# Side-chain recognition in a minibinder for ribosomal protein eS1

The target is small ribosomal subunit protein eS1 from Desulfurococcus amylolyticus: MSSKHRAVVKDKWKMKKWYEVVAPTSFGGITLGSTPADDPEKLIGRVIETTLYDITGDITQVHVKLYFQIISIDGNKALTRFKGHELARDYMRSLVRRKSSKIQGIFDINTKDGYVLRVTIVALTSYRCNTSQKKAIRRVMREYIFKKASELTLDELVQEIMSYKISNEIAELARKIYPIRRVEVYKTKLLLIPSPEGPKPAVVISPLQAREE

The starting design is a 64-residue minibinder: MDEDLEEFLEMLRESVKHVKVRLVERDKNGRIKYFEVSYPYRLKNGKYKIMRIYFPVRLKKKKQ

Folding the sequences together gives this model.
Amino acid sequence: MSSKHRAVVKDKWKMKKWYEVVAPTSFGGITLGSTPADDPEKLIGRVIETTLYDITGDITQVHVKLYFQIISIDGNKALTRFKGHELARDYMRSLVRRKSSKIQGIFDINTKDGYVLRVTIVALTSYRCNTSQKKAIRRVMREYIFKKASELTLDELVQEIMSYKISNEIAELARKIYPIRRVEVYKTKLLLIPSPEGPKPAVVISPLQAREE
Amino acid sequence: MDEDLEEFLEMLRESVKHVKVRLVERDKNGRIKYFEVSYPYRLKNGKYKIMRIYFPVRLKKKKQ
């Protein structure tokens, strides 16, 4: 925009380039896609949606939606950070059964490396359970996920979520209280990132928007 | 519409067919909305996938 005198600028001064958007190294650094920009700084803050299937090739993971936010540009590559995940709504709806209970917990956790992640965990019981049992199961979720967060970096925790380790281990613990059919980590959302000035909101927007607010 | 988004769409339409733009609300309490831009992208292995890019929208107000 302002690199040359505007009145004389020819189209070749604003030539677009295509940038390869890559996943974080914890997801293998694979290509998520390609996107054009005439100024690579404008890419920062954009969020790419993909599926875990697109990364792993496992067709059983098509319901796992992943969100990656572009945080920096390195040559012709746009580097991303995990922003969140969610399971498809129709998939989650298909898991609910009659004469059973759905127990949901939402927890804002701090990872070992200083990130704040909102994690939504859902347990589906085999039979209808009472309020006391629901509270006990929610407590199991909370105690487990807070302990895991204190032991793991963001990248490690996300990988344990994607490998179903978190959901399987919570299911084992909850089964000591009541028969559990399934546990799912339904959603995650990155809320705060660490910085030298203290925790900052995880929302990275274009430089024009980021200057104010 | 955000000026940055308009420039992006212009660049896309020069090179890519079937560009779709949709307004998406993500926050029940928030004023932050996203535009979803979708277009086909050919992978190195020859398969196609749909790119989905979300632009956080904070429109500068030019109200009276």

The site includes the target strand segments L32–A37 and G45–T50, with K16 and W18 nearby. The binder's first helix lies against target K16, W18 and P36. Its second strand meets target G33 and S34, and its third pairs backbone to backbone with target V47 and E49. All structures here are computed, so every effect on binding is a prediction rather than a measurement. Each trial edits the incumbent, the best design so far, and is compared with it.

Trial 1. E14D/R58N shortens two binder side chains: E14, which forms a salt bridge from the helix to target K16, and R58, which rests against target Q209. The modelled interaction is about as strong as before, and the incumbent stays. D14 keeps the bridge, while N58 finds no lasting partner. The shorter acid evidently still reaches the lysine, and the Q209 contact may be worth little.

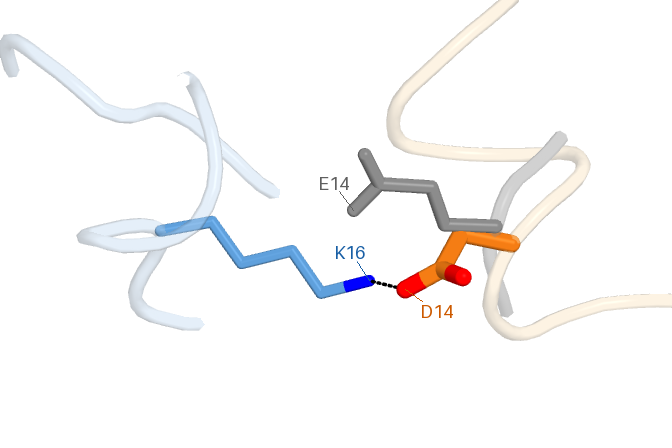
E14D beside target K16, with the old side chain gray, the new one orange and target residues blue. The close-ups each come from a single predicted structure, whose polar contacts are dashed; a bond that most other predictions lack is treated as absent in the text.

Trial 2. I53E places an acid on the binder's third strand, where isoleucine lies against target R46 and I48. The modelled interaction becomes far weaker, and the edit is dropped. No reliable pose emerges, so new contacts cannot be assigned. A plausible cause is the cost of stripping water from a carboxylate in a spot suited to hydrocarbon.

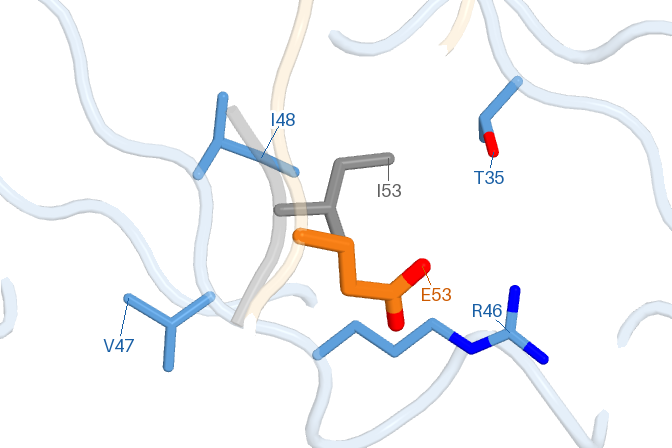
I53E, with the variant laid onto the earlier design's pose, near target T35, R46, V47 and I48.

Trial 3. R26K/I53A changes binder R26, a loop residue with no steady target contact, and trims the isoleucine that touches target R46 and I48. The pair weakens the modelled interaction and is not kept. K26 gains a hydrogen bond to target Y67, while A53 retains R46 but loses I48. Reduced nonpolar packing is a likely explanation, although the two edits are not separated.

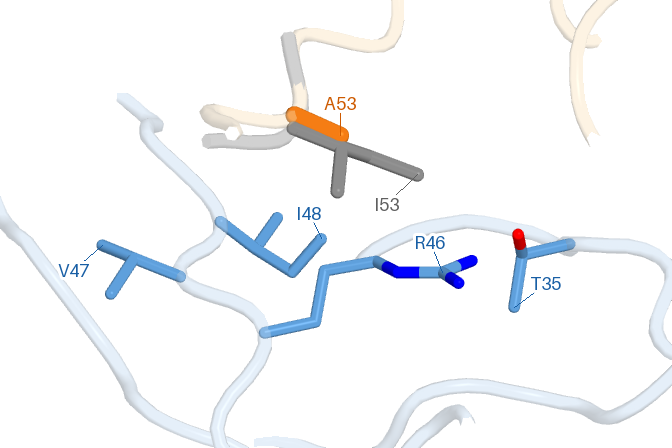
I53A among target T35, R46, V47 and I48.

Trial 4. R26M removes the charge from that loop position, where the binder's arginine has no regular partner on the target. Modelled strength is essentially unchanged, so the incumbent stands. Methionine finds no partner either. This tolerance hints that the loss in trial 3 arose at position 53, though it does not test lysine itself.

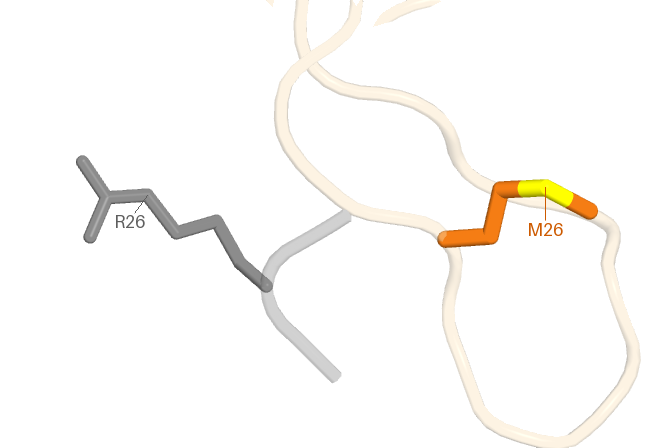
R26M, with the old binder laid onto the new pose and no target residue close enough to draw.

Trial 5. E14R reverses the charge of the binder residue paired with target K16. The modelled interaction holds level, and the edit is not adopted. The pose shifts and R14 bridges to target D11 instead, while binder I32 and Y34 gain contacts near the target's C-terminus. With both charges within reach, position 14 can apparently trade one partner for another.

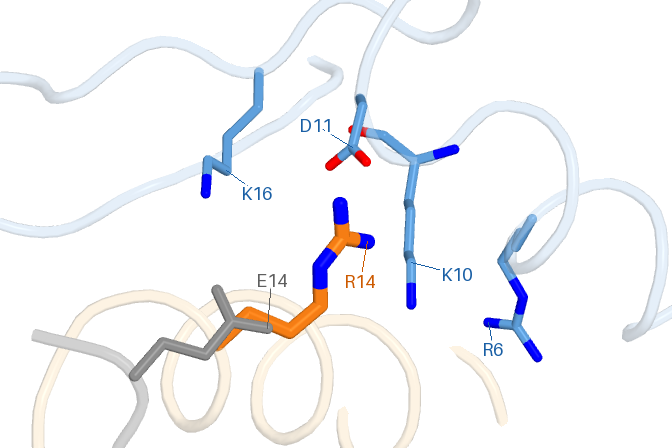
E14R with target R6, K10, D11 and K16.

Trial 6. L12Y enlarges a binder helix residue that sits against target P36. The result is a weaker modelled interaction, and leucine stays. Y12 only grazes target W13 and W18, the pose moves, and binder E14 and S15 lose their polar links to target K16. The ring probably fits poorly where leucine meets the proline, displacing the helix.

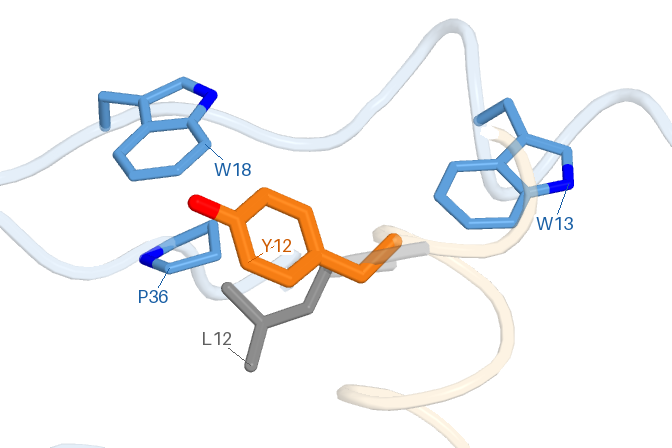
L12Y near target W13, W18 and P36.

Trial 7. F55E substitutes an acid for the phenylalanine on the binder's third strand that leans on target R46. The modelled interaction gets stronger, and this variant becomes the incumbent. E55 forms a salt bridge with R46, and in the shifted pose binder R52 forms another with target E49. Arginine offers both a hydrocarbon stem and a charged tip, and a polar partner for the tip seems useful here.

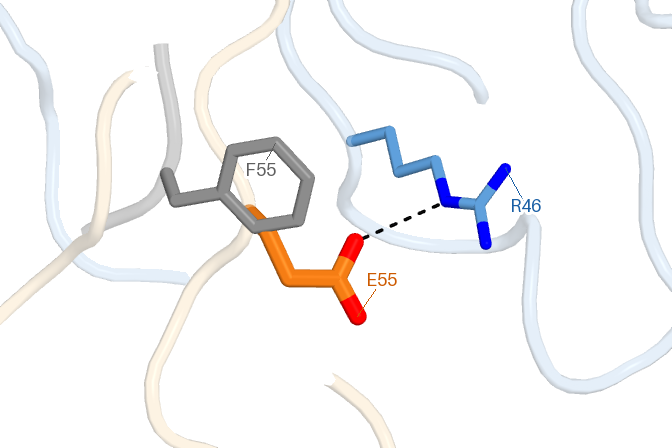
F55E beside target R46.

Trial 8. K33D reverses a charge on the binder's second strand, at a residue without a steady target contact. The modelled interaction is neither stronger nor weaker to any clear degree, and K33 is retained. D33 also remains unpaired, although the pose shifts and neighbouring binder I32 reaches target I205. A charge with no partner appears to matter little here.

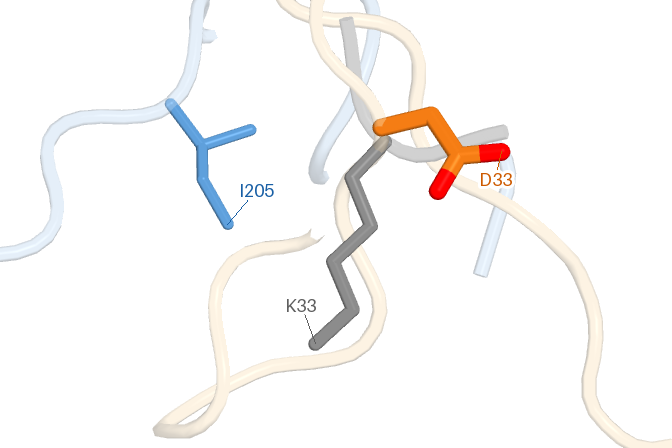
K33D with target I205.

Trial 9. S15D alters the serine near the end of the binder's helix, which hydrogen-bonds to target K16 and touches W18. The modelled interaction strengthens, and D15 joins E55 in the incumbent. Aspartate makes a salt bridge with K16 and a hydrogen bond to W18 while still lying against that ring. The pose also adjusts, bringing binder E7, E10 and M11 onto target W13. The gain plausibly comes from one short carboxylate satisfying two donors, the lysine ammonium and the indole NH.

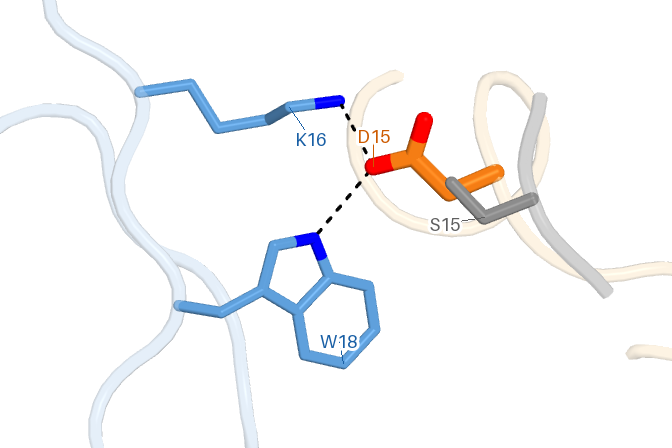
S15D with target K16 and W18.

Trial 10. D15T/R58K replaces that aspartate, partner to target K16 and W18, along with binder R58, which now hydrogen-bonds to the backbone of target K42. Together they make the modelled interaction weaker, and neither is carried forward. T15 still touches W18 but makes neither polar bond, K58 has no stable contact, and binder E7 and E10 leave target W13. Losing the carboxylate would fit trial 9, but the lost backbone bond may contribute too.

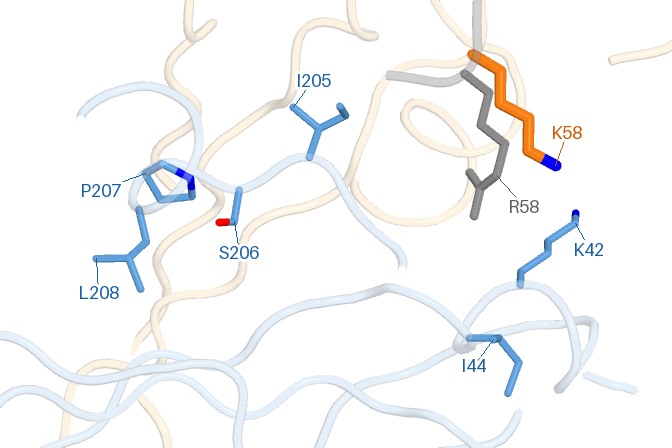
R58K near target K42, I44, I205, S206, P207 and L208.

Trial 11. M51E charges a residue on the binder's third strand that lies over target G33. Modelled strength falls sharply, and the incumbent keeps methionine. E51 hydrogen-bonds to target T35 and touches I48, but gives up G33 and gains no salt bridge. Glycine leaves a bare patch of backbone that a flexible nonpolar chain can cover, and a hydrogen bond probably cannot repay the burial of a charge nearby.

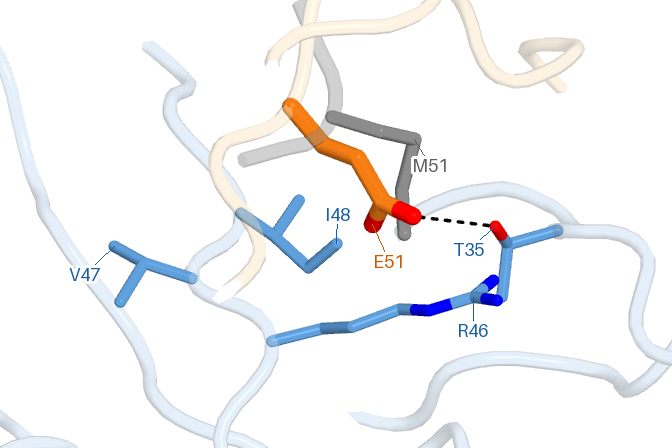
M51E, with the old binder laid onto the new pose, near target T35, R46, V47 and I48.

Trial 12. Y39L/Y41T removes two rings from the binder's second strand. Y39 touches target W18 and hydrogen-bonds to the backbone of S34, while Y41 covers target G33 and S34. A far weaker modelled interaction follows, and both tyrosines stay. T41 takes up a backbone bond to S34, but L39 makes no sustained contact, and the shifted binder loses helix contacts with target K12, K16 and P36. The rings likely provide broad coverage that smaller residues cannot, though their individual shares are unknown.

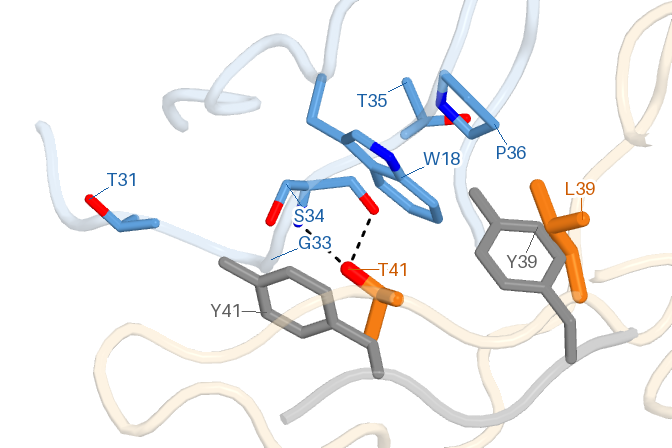
Y41T and Y39L with target W18, T31, G33, S34, T35 and P36.

Trial 13. E3K/E55Y changes binder E3, a helix residue with no steady target contact, and the glutamate that bridges to target R46. The modelled interaction grows stronger, and both edits enter the incumbent. K3 remains clear of the target. Y55 lies against R46, and adjacent binder P56 gains a contact with target I205 and a backbone hydrogen bond to Q209. Tyrosine may combine the packing of phenylalanine with some of the polarity of glutamate, but no hydroxyl bond is seen, and an indirect effect of K3 cannot be excluded.

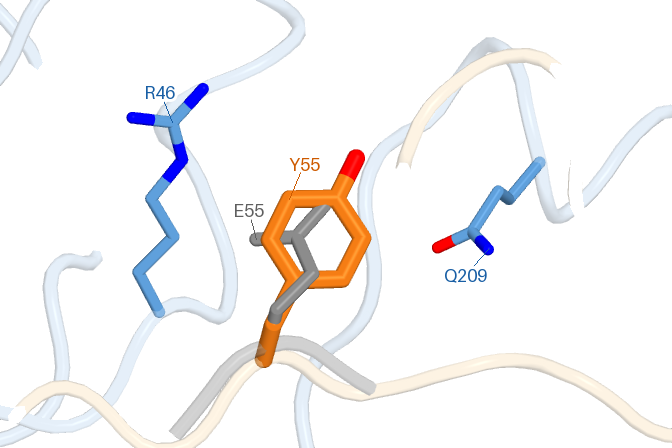
E55Y with target R46 and Q209.

Trial 14. I53E returns in the new background, where the binder's isoleucine touches target R46. The modelled interaction weakens, and the edit is set aside. This time there is a pose to inspect: E53 bridges to R46, hydrogen-bonds to target T35 and touches I48. However, binder Y39 loses target W18, and binder P56 loses its bond to Q209. As in trial 2, dehydrating the acid may cost more than its bonds return. The same arginine thus favors glutamate over the starting residue at position 55, but not at 53.

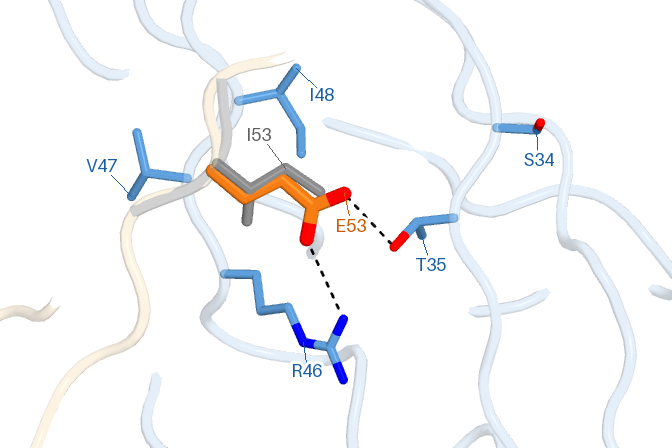
I53E among target S34, T35, R46, V47 and I48.

Trial 15. Y55L exchanges the binder ring resting on target R46 for a branched aliphatic chain. This leaves the modelled interaction weaker, so tyrosine remains. L55 scarcely reaches R46, and on the helix binder E7 and E10 lose target W13. Leucine offers arginine neither a flat face nor a polar group, which may explain the local loss. The contacts do not show why the helix is affected.

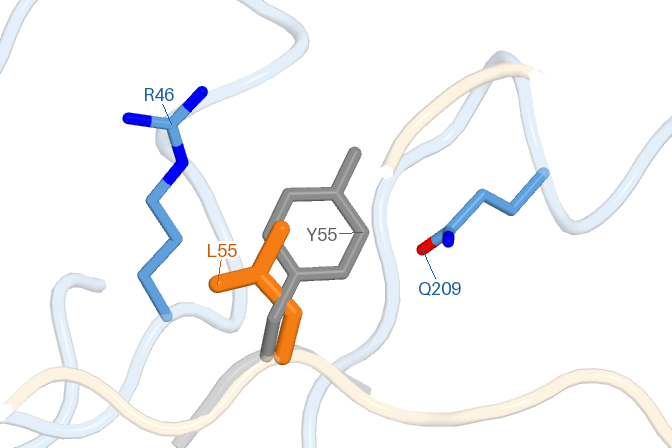
Y55L with target R46 and Q209.

The best design is the incumbent from trial 13, carrying E3K/S15D/F55Y. Its modelled interaction is far stronger than that of the starting design, and its interface is predicted with confidence.

The final sequence is: MDKDLEEFLEMLREDVKHVKVRLVERDKNGRIKYFEVSYPYRLKNGKYKIMRIYYPVRLKKKKQ

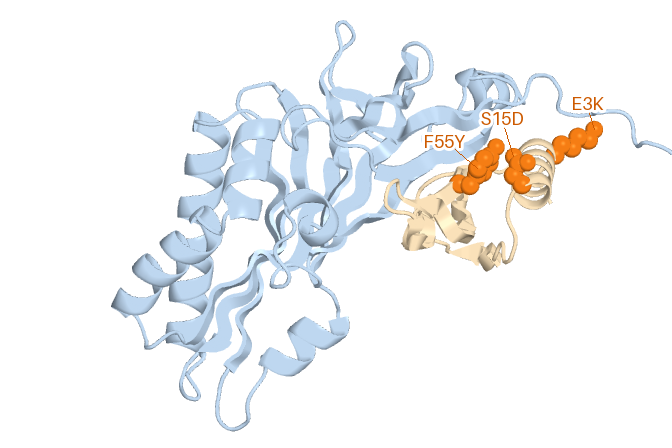
The whole final complex, with the target pale blue, the binder pale orange and side chains that differ from the start as orange spheres.

For this target, the predictions favor a nonpolar centre with well-placed polar groups around it. On the binder's strands, that means methionine at 51 over target G33, isoleucine at 53 against R46, and the tyrosine pair at 39 and 41 along G33 and S34. Binder R52 and Y54 maintain the backbone pairing with target E49 and V47, although neither was varied. Position 55 does best with a side chain that engages R46 and ends in a polar group: glutamate improves on phenylalanine, and tyrosine, introduced with K3, appears better still.

On the binder's helix, the predictions favor leucine at 12 against target P36 and aspartate at 15 for K16 and W18, with the unedited M11 spanning W13, K16 and P36–D38. Positions 14, 26 and 33 tolerate the charge changes tried. The predictions argue against acids at 51 or 53, even when they form new bonds, and against tyrosine at 12, leucine at 55, or removing both rings at 39 and 41.